Designing a minibinder against MutT from Bacillota

A surface that mixes acidic, basic and aromatic side chains poses an awkward chemical problem. A binder must cover the nonpolar patches while replacing the water it strips from the charged groups. The site considered here, spread over strands and loops of the DNA mismatch repair protein MutT from Bacillota, is such a surface.

Target sequence, possibly one domain of the protein: MPKLELTNMVMIQDKQTGKVIVQDRIISWKGLSFPGGHVEENESFVDSAIREVKEETGLDVWNLKSCGVIHWLNNKTLDRYIVFLYKTSDFSGELITDCDEGKHFWMTIEDLTNTPSKNDTTKYLPMFLDGKYSEAFGSWNNDELWEIVYK

Starting binder, a helical protein of 92 residues: GELFERLFARLEALGEEALKTASPEEAVSFRESREEKDDPYAMLSIAILVLRRTGNSSFVEDILEVLREAGFSEERLERIRRRLERILERAQ

Co-folded model of the target and the binder:
């Protein structure tokens, strides 16, 4: 039977500097990404995103605004991978700079777009920044084809 | 070393099987990691994929031994062990 995998990604932005929190993953999914993780069984999508941010960054966040979803369809198995995208500038606490997944730091969006990365988060930035799209949809199989279409 | 190379090859084979159920991001990560055959972090990345998608944990002690030989402290190895155990628990 086709699987459904639910994850999240949160762009946390400091209004004063314009910088966003970036995770430089050094063990799994190497590359630059926004904080996030898997939705657990007994939680809402928003609660999951808040929990993942707290676990990874140490920050409490609130007033998450939806930025739509990334939706990947494996066109052979029909498995679906959905990333719920959020943004917020409402946070408190001290950023944890080292966690199990890698390091966290504040980075300008300009620097993020100019930094080479193996897992290229920059292809999802229109979802967070433009406010025009509800979905970034991609269909793939085996490793041969990776295309994102904004909807 | 020779142990590292053999373990990496084993993990690469297991990772090919794990790709059948991997997310697109995991697939990208796997392709990048297997090109970095001398990097213990690349090896760990593949191991995490295998644990998450297959539940196969047969290699965990071998990974820790190889990392110890590569100079990882016992404190760091314990943190890595705990992370691998958490990932395995979530895969159950």
């Amino acid at each position: 039977m086709p699987k459904l995998e639910l994850t999240n990604m949160v762009m946390i932005q400091d209004k004063q500097t314009g910088k966003v929190i970036v995770q430089d993953r050094i063990i799994s999914w190497k590359g630059l990404s926004f904080p996030g993780g898997h939705v657990e069984e007994n939680e809402s999508f928003v609660d999951s995103a808040i929990r993942e941010v707290k676990e990874e960054t140490g920050l409490d966040v609130w007033n998450l605004k939806s930025c739509g979803v990334i939706h990947w369809l494996n066109n052979k198995t029909l498995d679906r991978y959905i990333v719920f995208l959020y943004k917020t500038s409402d946070f408190s606490g001290e950023l944890i700079t080292d966690c199990d997944e890698g390091k966290h730091f504040w980075m300008t969006i300009e620097d993020l777009t100019n930094t080479p990365s193996k897992n290229d988060t920059t292809k999802y930035l229109p979802m967070f920044l433009d406010g025009k799209y509800s979905e970034a949809f991609g269909s793939w199989n085996n490793d041969e084809l990776w295309e994102i279409v904004y909807k | 070393g020779e142990l590292f190379e053999r373990l990496f090859a084993r993990l690469e084979a297991l990772g090919e099987e794990a790709l059948k159920t991997a997310s697109p991001e995991e697939a990208v990560s796997f392709r990048e990691s297997r090109e970095e055959k001398d990097d213990p972090y690349a090896m760990l990345s593949i191991a995490i994929l295998v644990l998450r998608r297959t539940g196969n944990s047969s290699f965990v002690e071998d990974i820790l031994e190889v990392l110890r030989e590569a100079g990882f402290s016992e404190e760091r190895l314990e943190r890595i062990r705990r992370r691998l155990e958490r990932i395995l628990e979530r895969a159950q």

All structures and effects on binding below are a model's predictions, and none was measured. The starting design had no convincing docked position. Each trial was made from, and compared with, the best design up to that point, called the current lead.

Trial 1. A to S at position 27 was predicted to be neutral for binding. The substitution added a small hydroxyl to helix 2, but the binder lacked a reliable pose both before and after, so no contact could be assigned. The starting design remained the current lead.

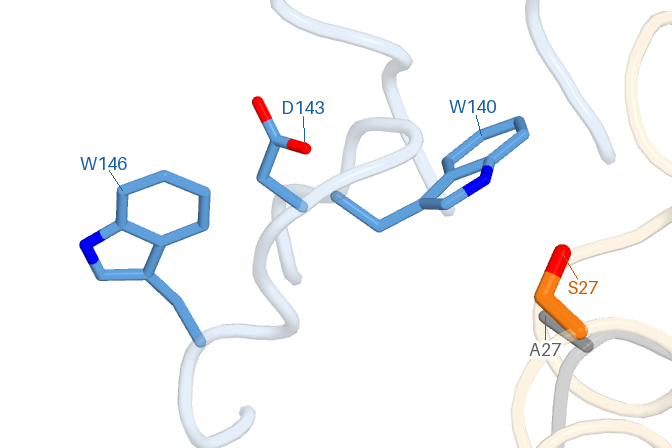
A to S at position 27 near target W140, D143 and W146, with the old side chain gray, the new one orange and target residues blue. The close-ups each come from a single predicted structure, whose polar contacts are dashed; only those that persist from model to model count as bonds in the text.

Trial 2. Y to W at position 41 was flagged as probably making no difference to predicted affinity. A larger aromatic ring on helix 3 offered more surface to bury, yet the binder's placement stayed uncertain. The substitution was not kept.

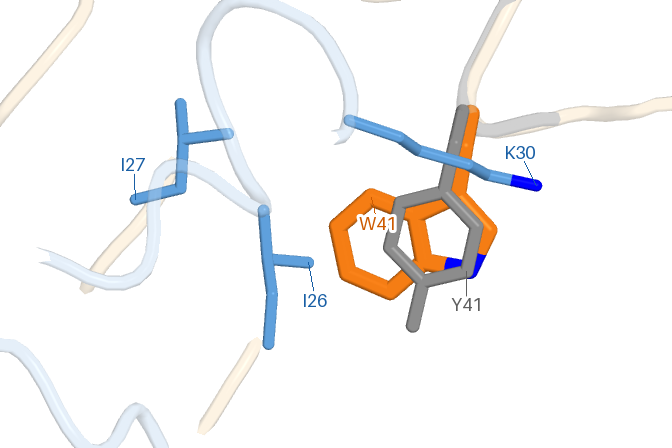
Y to W at position 41 near target I26, I27 and K30, with the old binder laid onto the new pose.

Trial 3. With R to E at position 52, predicted binding strength seemed higher than for the current lead. The binder now docked in a credible pose, with E52 on helix 3 close to target E5. Two nearby carboxylates should repel, so this contact did not explain the gain. The variant became the current lead.

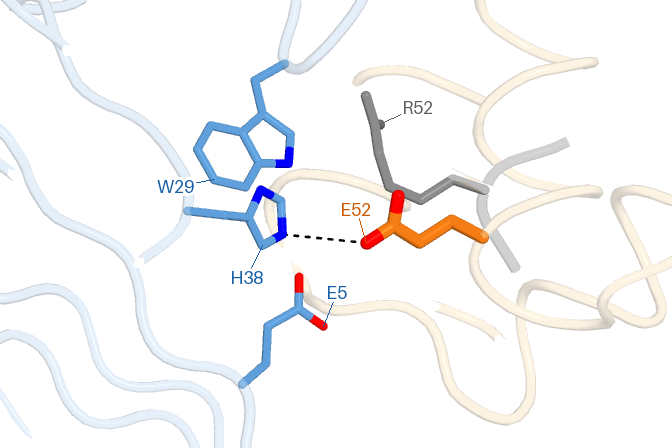
R to E at position 52 with target E5, W29 and H38.

Trial 4. K to E at position 20, E to R at position 25 and R to K at position 86 together favored binding in the model. On helix 1, K20 had only grazed target N74 and N142, whereas E20 made a backbone hydrogen bond to N74. On helix 2, the binder's R25 kept the glutamate's packing against target W29 and N119 and its backbone bond to N119, but gave up hydrogen bonds to target W72 and Y124. On helix 5, K86 formed a salt bridge with target E40, where the arginine had found no steady partner. Binder E32 lost its packing against target K118. The new bonds may have outweighed the losses, but no single substitution could be credited. All three were carried forward.

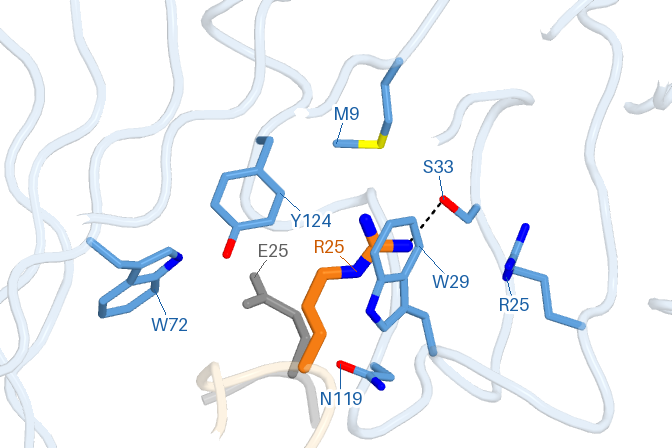
E to R at position 25 with target residues including W29, W72, N119 and Y124.

Trial 5. Three substitutions in the binder, V to I at position 28, Y to E at position 41 and R to E at position 90, greatly weakened predicted binding. V28 had rested against target K118 and N119, Y41 against target I26 and I27, and R90 against target H38. The variant had no dependable pose and was dropped. A carboxylate is a poor replacement for an aromatic ring beside two isoleucines, which made position 41 a plausible but unproven cause.

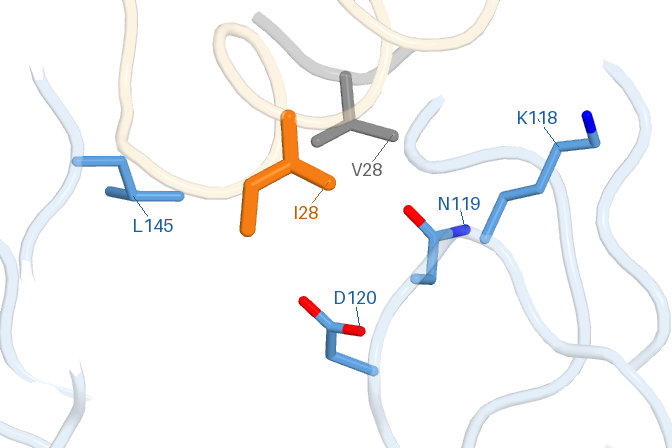
V to I at position 28 with target K118, N119, D120 and L145.

Trial 6. Predicted affinity after A to L at position 22, R to Q at position 25 and S to F at position 29 was sharply reduced. The binder's loop residue A22 had lightly touched target Y81 and W140, and its R25 had lain against target W29 and N119. S29 on helix 2 had hydrogen-bonded to target N119 and the backbone of target K30. Phenylalanine has no hydroxyl for such bonds and needs much more room, which may have contributed. No reliable pose remained, and the current lead stood.

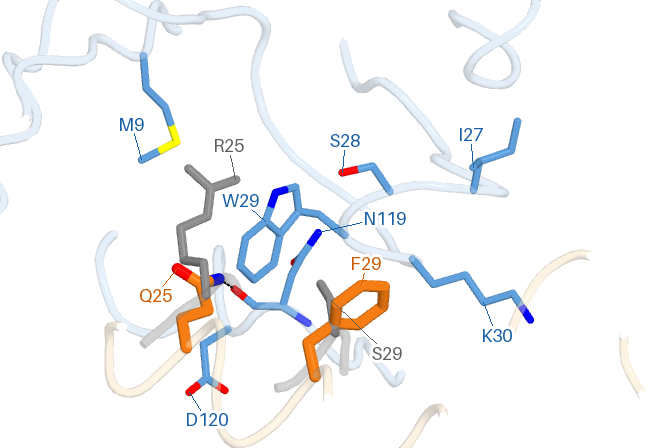
R to Q at position 25 and S to F at position 29 with target residues including W29, K30 and N119.

Trial 7. The combination of T to L at position 21, R to N at position 76 and R to Y at position 90 was predicted to be strongly unfavorable for binding. Binder T21 had made a backbone hydrogen bond to target Y81, R76 a salt bridge to target D100, and R90 a packing contact with target H38. A short, neutral asparagine could not replace that salt bridge, but with the pose now uncertain, the cause could not be singled out. The variant was discarded.

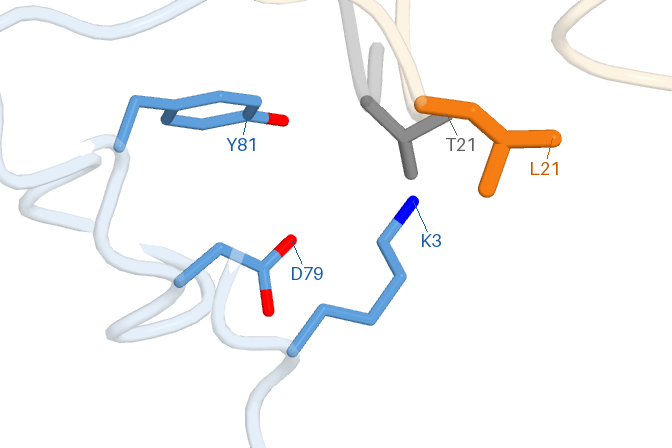
T to L at position 21 with target K3, D79 and Y81.

Trial 8. R to G at position 25, E to F at position 52 and R to K at position 76 were flagged for a large loss of predicted affinity. G25, lacking a side chain, only brushed target W29 and N119. F52 removed the like-charge pairing but scarcely reached target E5 and H38. K76 stayed positive, yet lost the bridge to target D100 and merely grazed target I26. The binder shifted, gaining contacts that included a salt bridge from its E36 to target K118, while its E20 and S29 lost hydrogen bonds to target N74 and K30. The new contacts apparently did not compensate, and nothing was kept.

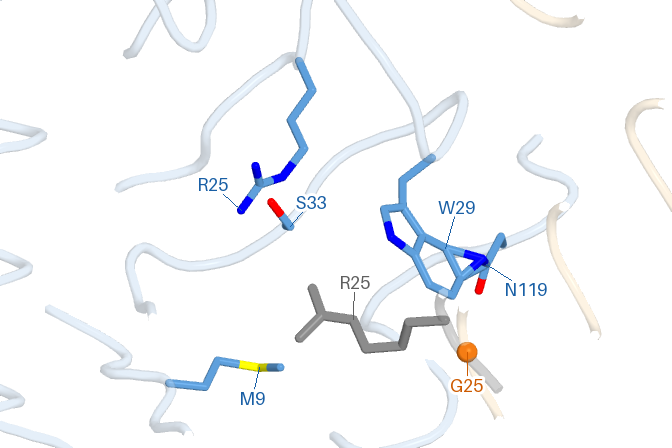
R to G at position 25 with target residues including W29 and N119.

Trial 9. With A to L at position 27, modelled binding seemed weaker than for the current lead. The alanine had made no steady contact, whereas the leucine packed against target N142 and L145. Binder A22, P24 and V28 also gained contacts, with target W140, Y81 and L145 respectively. However, binder E20 and T21 lost their backbone bonds to target N74 and Y81, and binder R25 no longer packed against target N119. The extra bulk seemed to buy packing at the expense of more useful contacts, and A27 was retained.

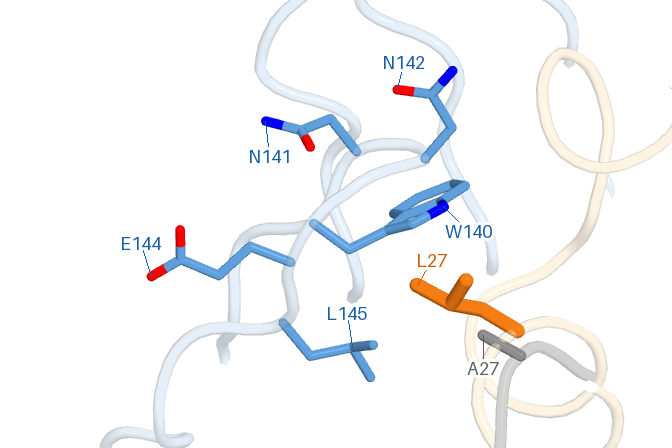
A to L at position 27 with target residues including W140, N142 and L145.

Trial 10. R to L at position 53, within the binding region, strongly disfavored binding in the model. R53 on helix 3 had formed a salt bridge with target E5, and with leucine there the binder had no trustworthy pose. Because this substitution came alone, it pointed to R53 as an anchor. Its charge may also have eased the repulsion between binder E52 and that same target glutamate. R53 stayed.

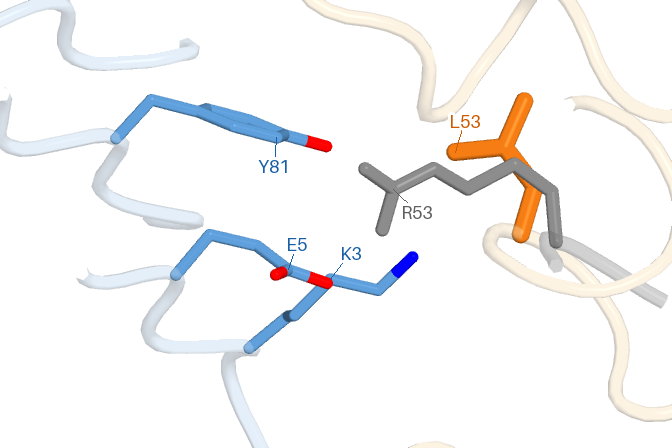
R to L at position 53 with target K3, E5 and Y81.

Trial 11. T to R at position 21 in the binder greatly strengthened predicted binding. Threonine, at the end of helix 1, had offered only a backbone hydrogen bond to target Y81. Arginine kept it, packed against target T77, formed a salt bridge with target D79 and hydrogen-bonded to the backbone of target M1. A long side chain ending in a positive hydrogen-bond donor seemed well suited to groups that threonine could not reach. This variant became the current lead.

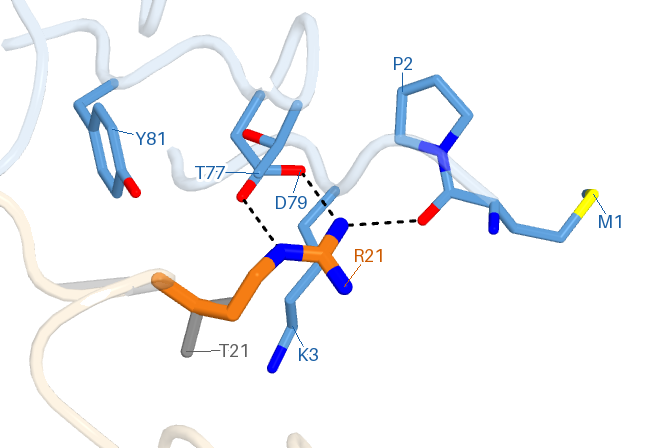
T to R at position 21 with target residues including M1, T77, D79 and Y81.

Trial 12. Predicted affinity after I to F at position 80 was essentially unchanged. The isoleucine on helix 5 had no steady partner, while the phenylalanine reached target I27 and D100. Any benefit from covering the nonpolar I27 may have been offset by shielding the charged D100 from water. The substitution was not adopted.

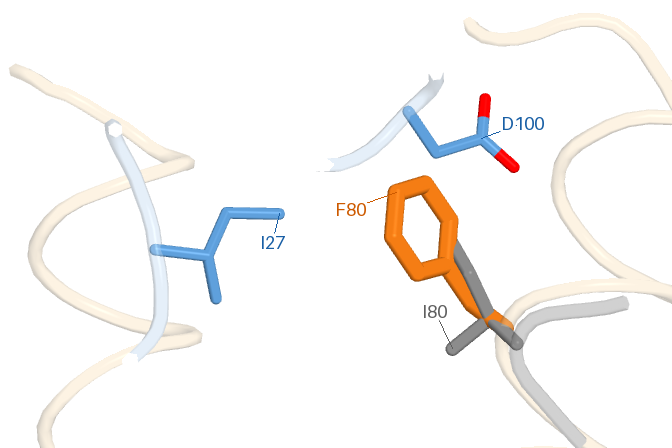
I to F at position 80 with target I27 and D100.

Trial 13. R to T at position 21, R to M at position 25 and K to M at position 86 were together highly unfavorable for predicted binding. T21 again made only the backbone bond to target Y81. M25 packed against target W29, N119 and Y124, but lacked the arginine's hydrogen bonds to target T7 and N119. M86 lost contact with target E40, and binder R90 came away from target H38. Undoing the previous gain at position 21 could account for much of the loss, leaving the cost of the methionines uncertain. The current lead stood.

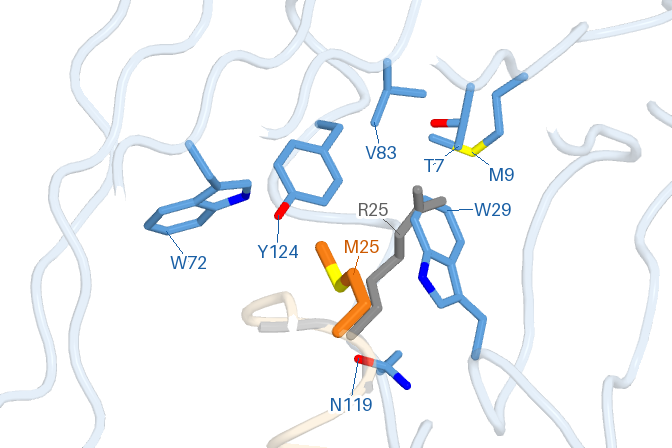
R to M at position 25 with target residues including T7, W29, N119 and Y124.

Trial 14. R to M at position 83 was flagged for a predicted loss of affinity. R83 on helix 5 had a salt bridge with target E101 and a hydrogen bond to target S28, despite lying near the target's own R25. Methionine made no lasting contact. Binder S29 also lost its bond to the backbone of target W29, and binder K86 its packing against target E40. The arginine's polar contacts seemed worth the nearby repulsion, and it was retained.

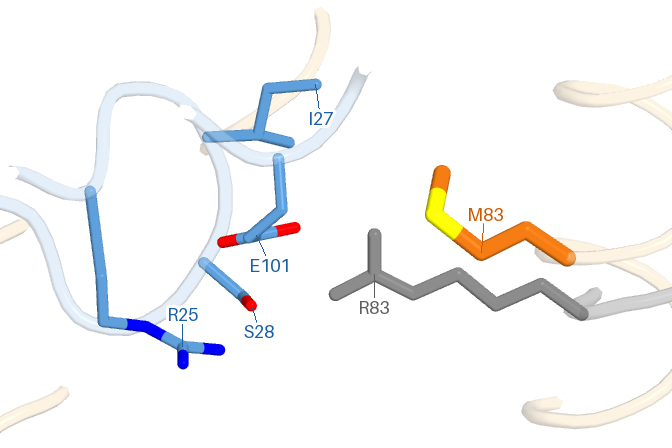
R to M at position 83 with target R25, I27, S28 and E101.

Trial 15. With R to M at position 21, computed binding strength seemed lower than for the current lead. Methionine preserved the backbone bond to target Y81 but none of the contacts with target M1, T77 and D79. Binder R25 also lost its bond to target T7, and binder K86 its packing against target E40. Length alone thus appeared insufficient without arginine's charged tip, and R21 stayed.

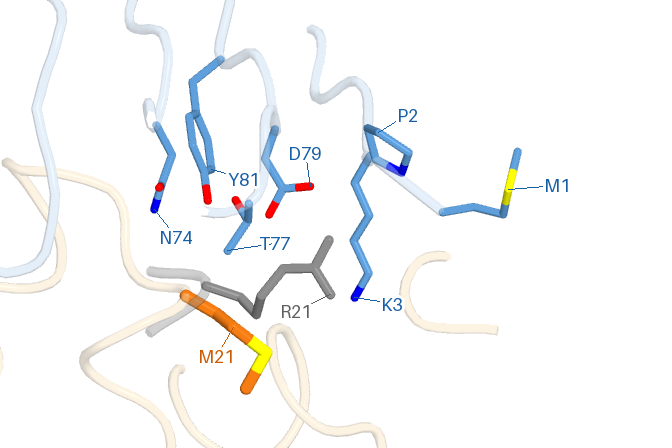
R to M at position 21 with target residues including M1, T77, D79 and Y81.

Trial 16. E to P at position 20, R to S at position 21 and R to E at position 25 heavily disfavored binding in the model. No credible pose remained. Proline lacks an amide hydrogen and might have distorted the backbone that bonded to target N74, while serine lacked the reach and charge to pair with target D79. Glutamate reversed the charge beside target T7, W29 and N119, although earlier designs had docked with it there. The variant was rejected.

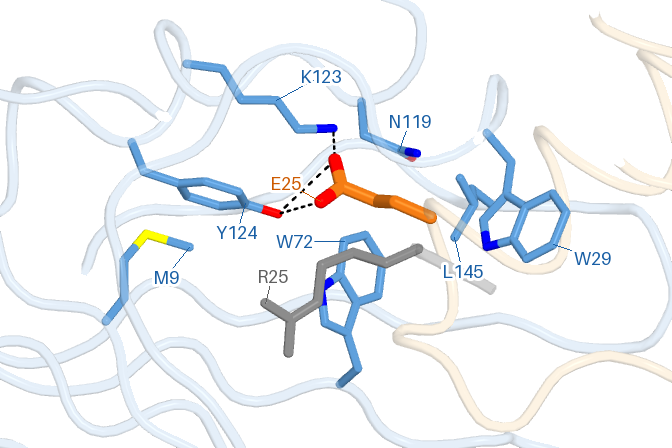
R to E at position 25 with target residues including W29, W72, N119 and Y124.

Trial 17. I to L at position 63 in the binder weakened predicted binding. Neither side chain on helix 4 steadily touched the target, so direct contacts offered no explanation. Binder R25 and S29 lost hydrogen bonds to target T7 and W29, perhaps through altered packing between the binder's helices. I63 was kept.

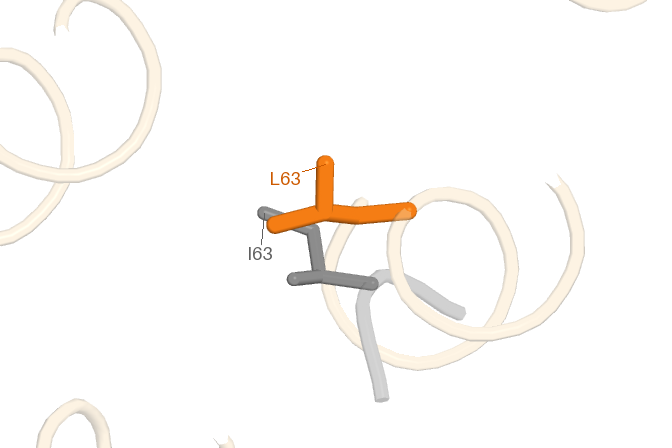
I to L at position 63, with no target residue close enough to be drawn.

The best design overall came from trial 11. It carried K to E at position 20, T to R at 21, E to R at 25, R to E at 52 and R to K at 86. Its modelled interface was confident, and it was predicted to bind far better than the start.

Final binder: GELFERLFARLEALGEEALERASPREAVSFRESREEKDDPYAMLSIAILVLERTGNSSFVEDILEVLREAGFSEERLERIRRRLEKILERAQ

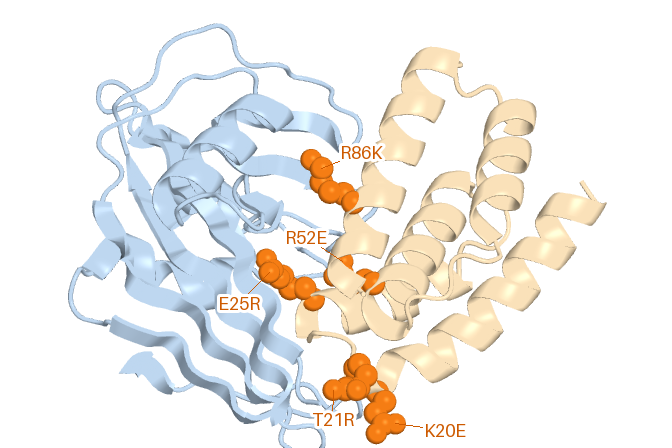
The whole final complex, with the target pale blue, the binder pale orange and side chains that differ from the start as orange spheres.

The predictions favored long, positive side chains facing this target's acidic residues. Single substitutions supported arginine at binder position 21 for target D79, at 53 for target E5 and at 83 for target E101. Binder R76 and R79 paired with target D100, and K86 with target E40, but none was tested alone. Glutamate was favored over arginine at binder position 52, for reasons the contacts left open.

Around these charges, the favored interface had backbone hydrogen bonds from binder positions 20 to 22 to target N74 and Y81. It placed binder R25 against target W29 and N119, a small polar S29 beside target K30, and Y41 and L44 over target I27, although their individual contributions remained unresolved. The predictions argued against replacing the anchoring arginines with nonpolar residues, putting a bulky leucine at binder position 27, or swapping the binder's I63 for leucine. Added nonpolar contact at binder positions 27 and 80 brought no predicted gain, while the largest gain from a single substitution added a salt bridge and preserved the backbone bond already there.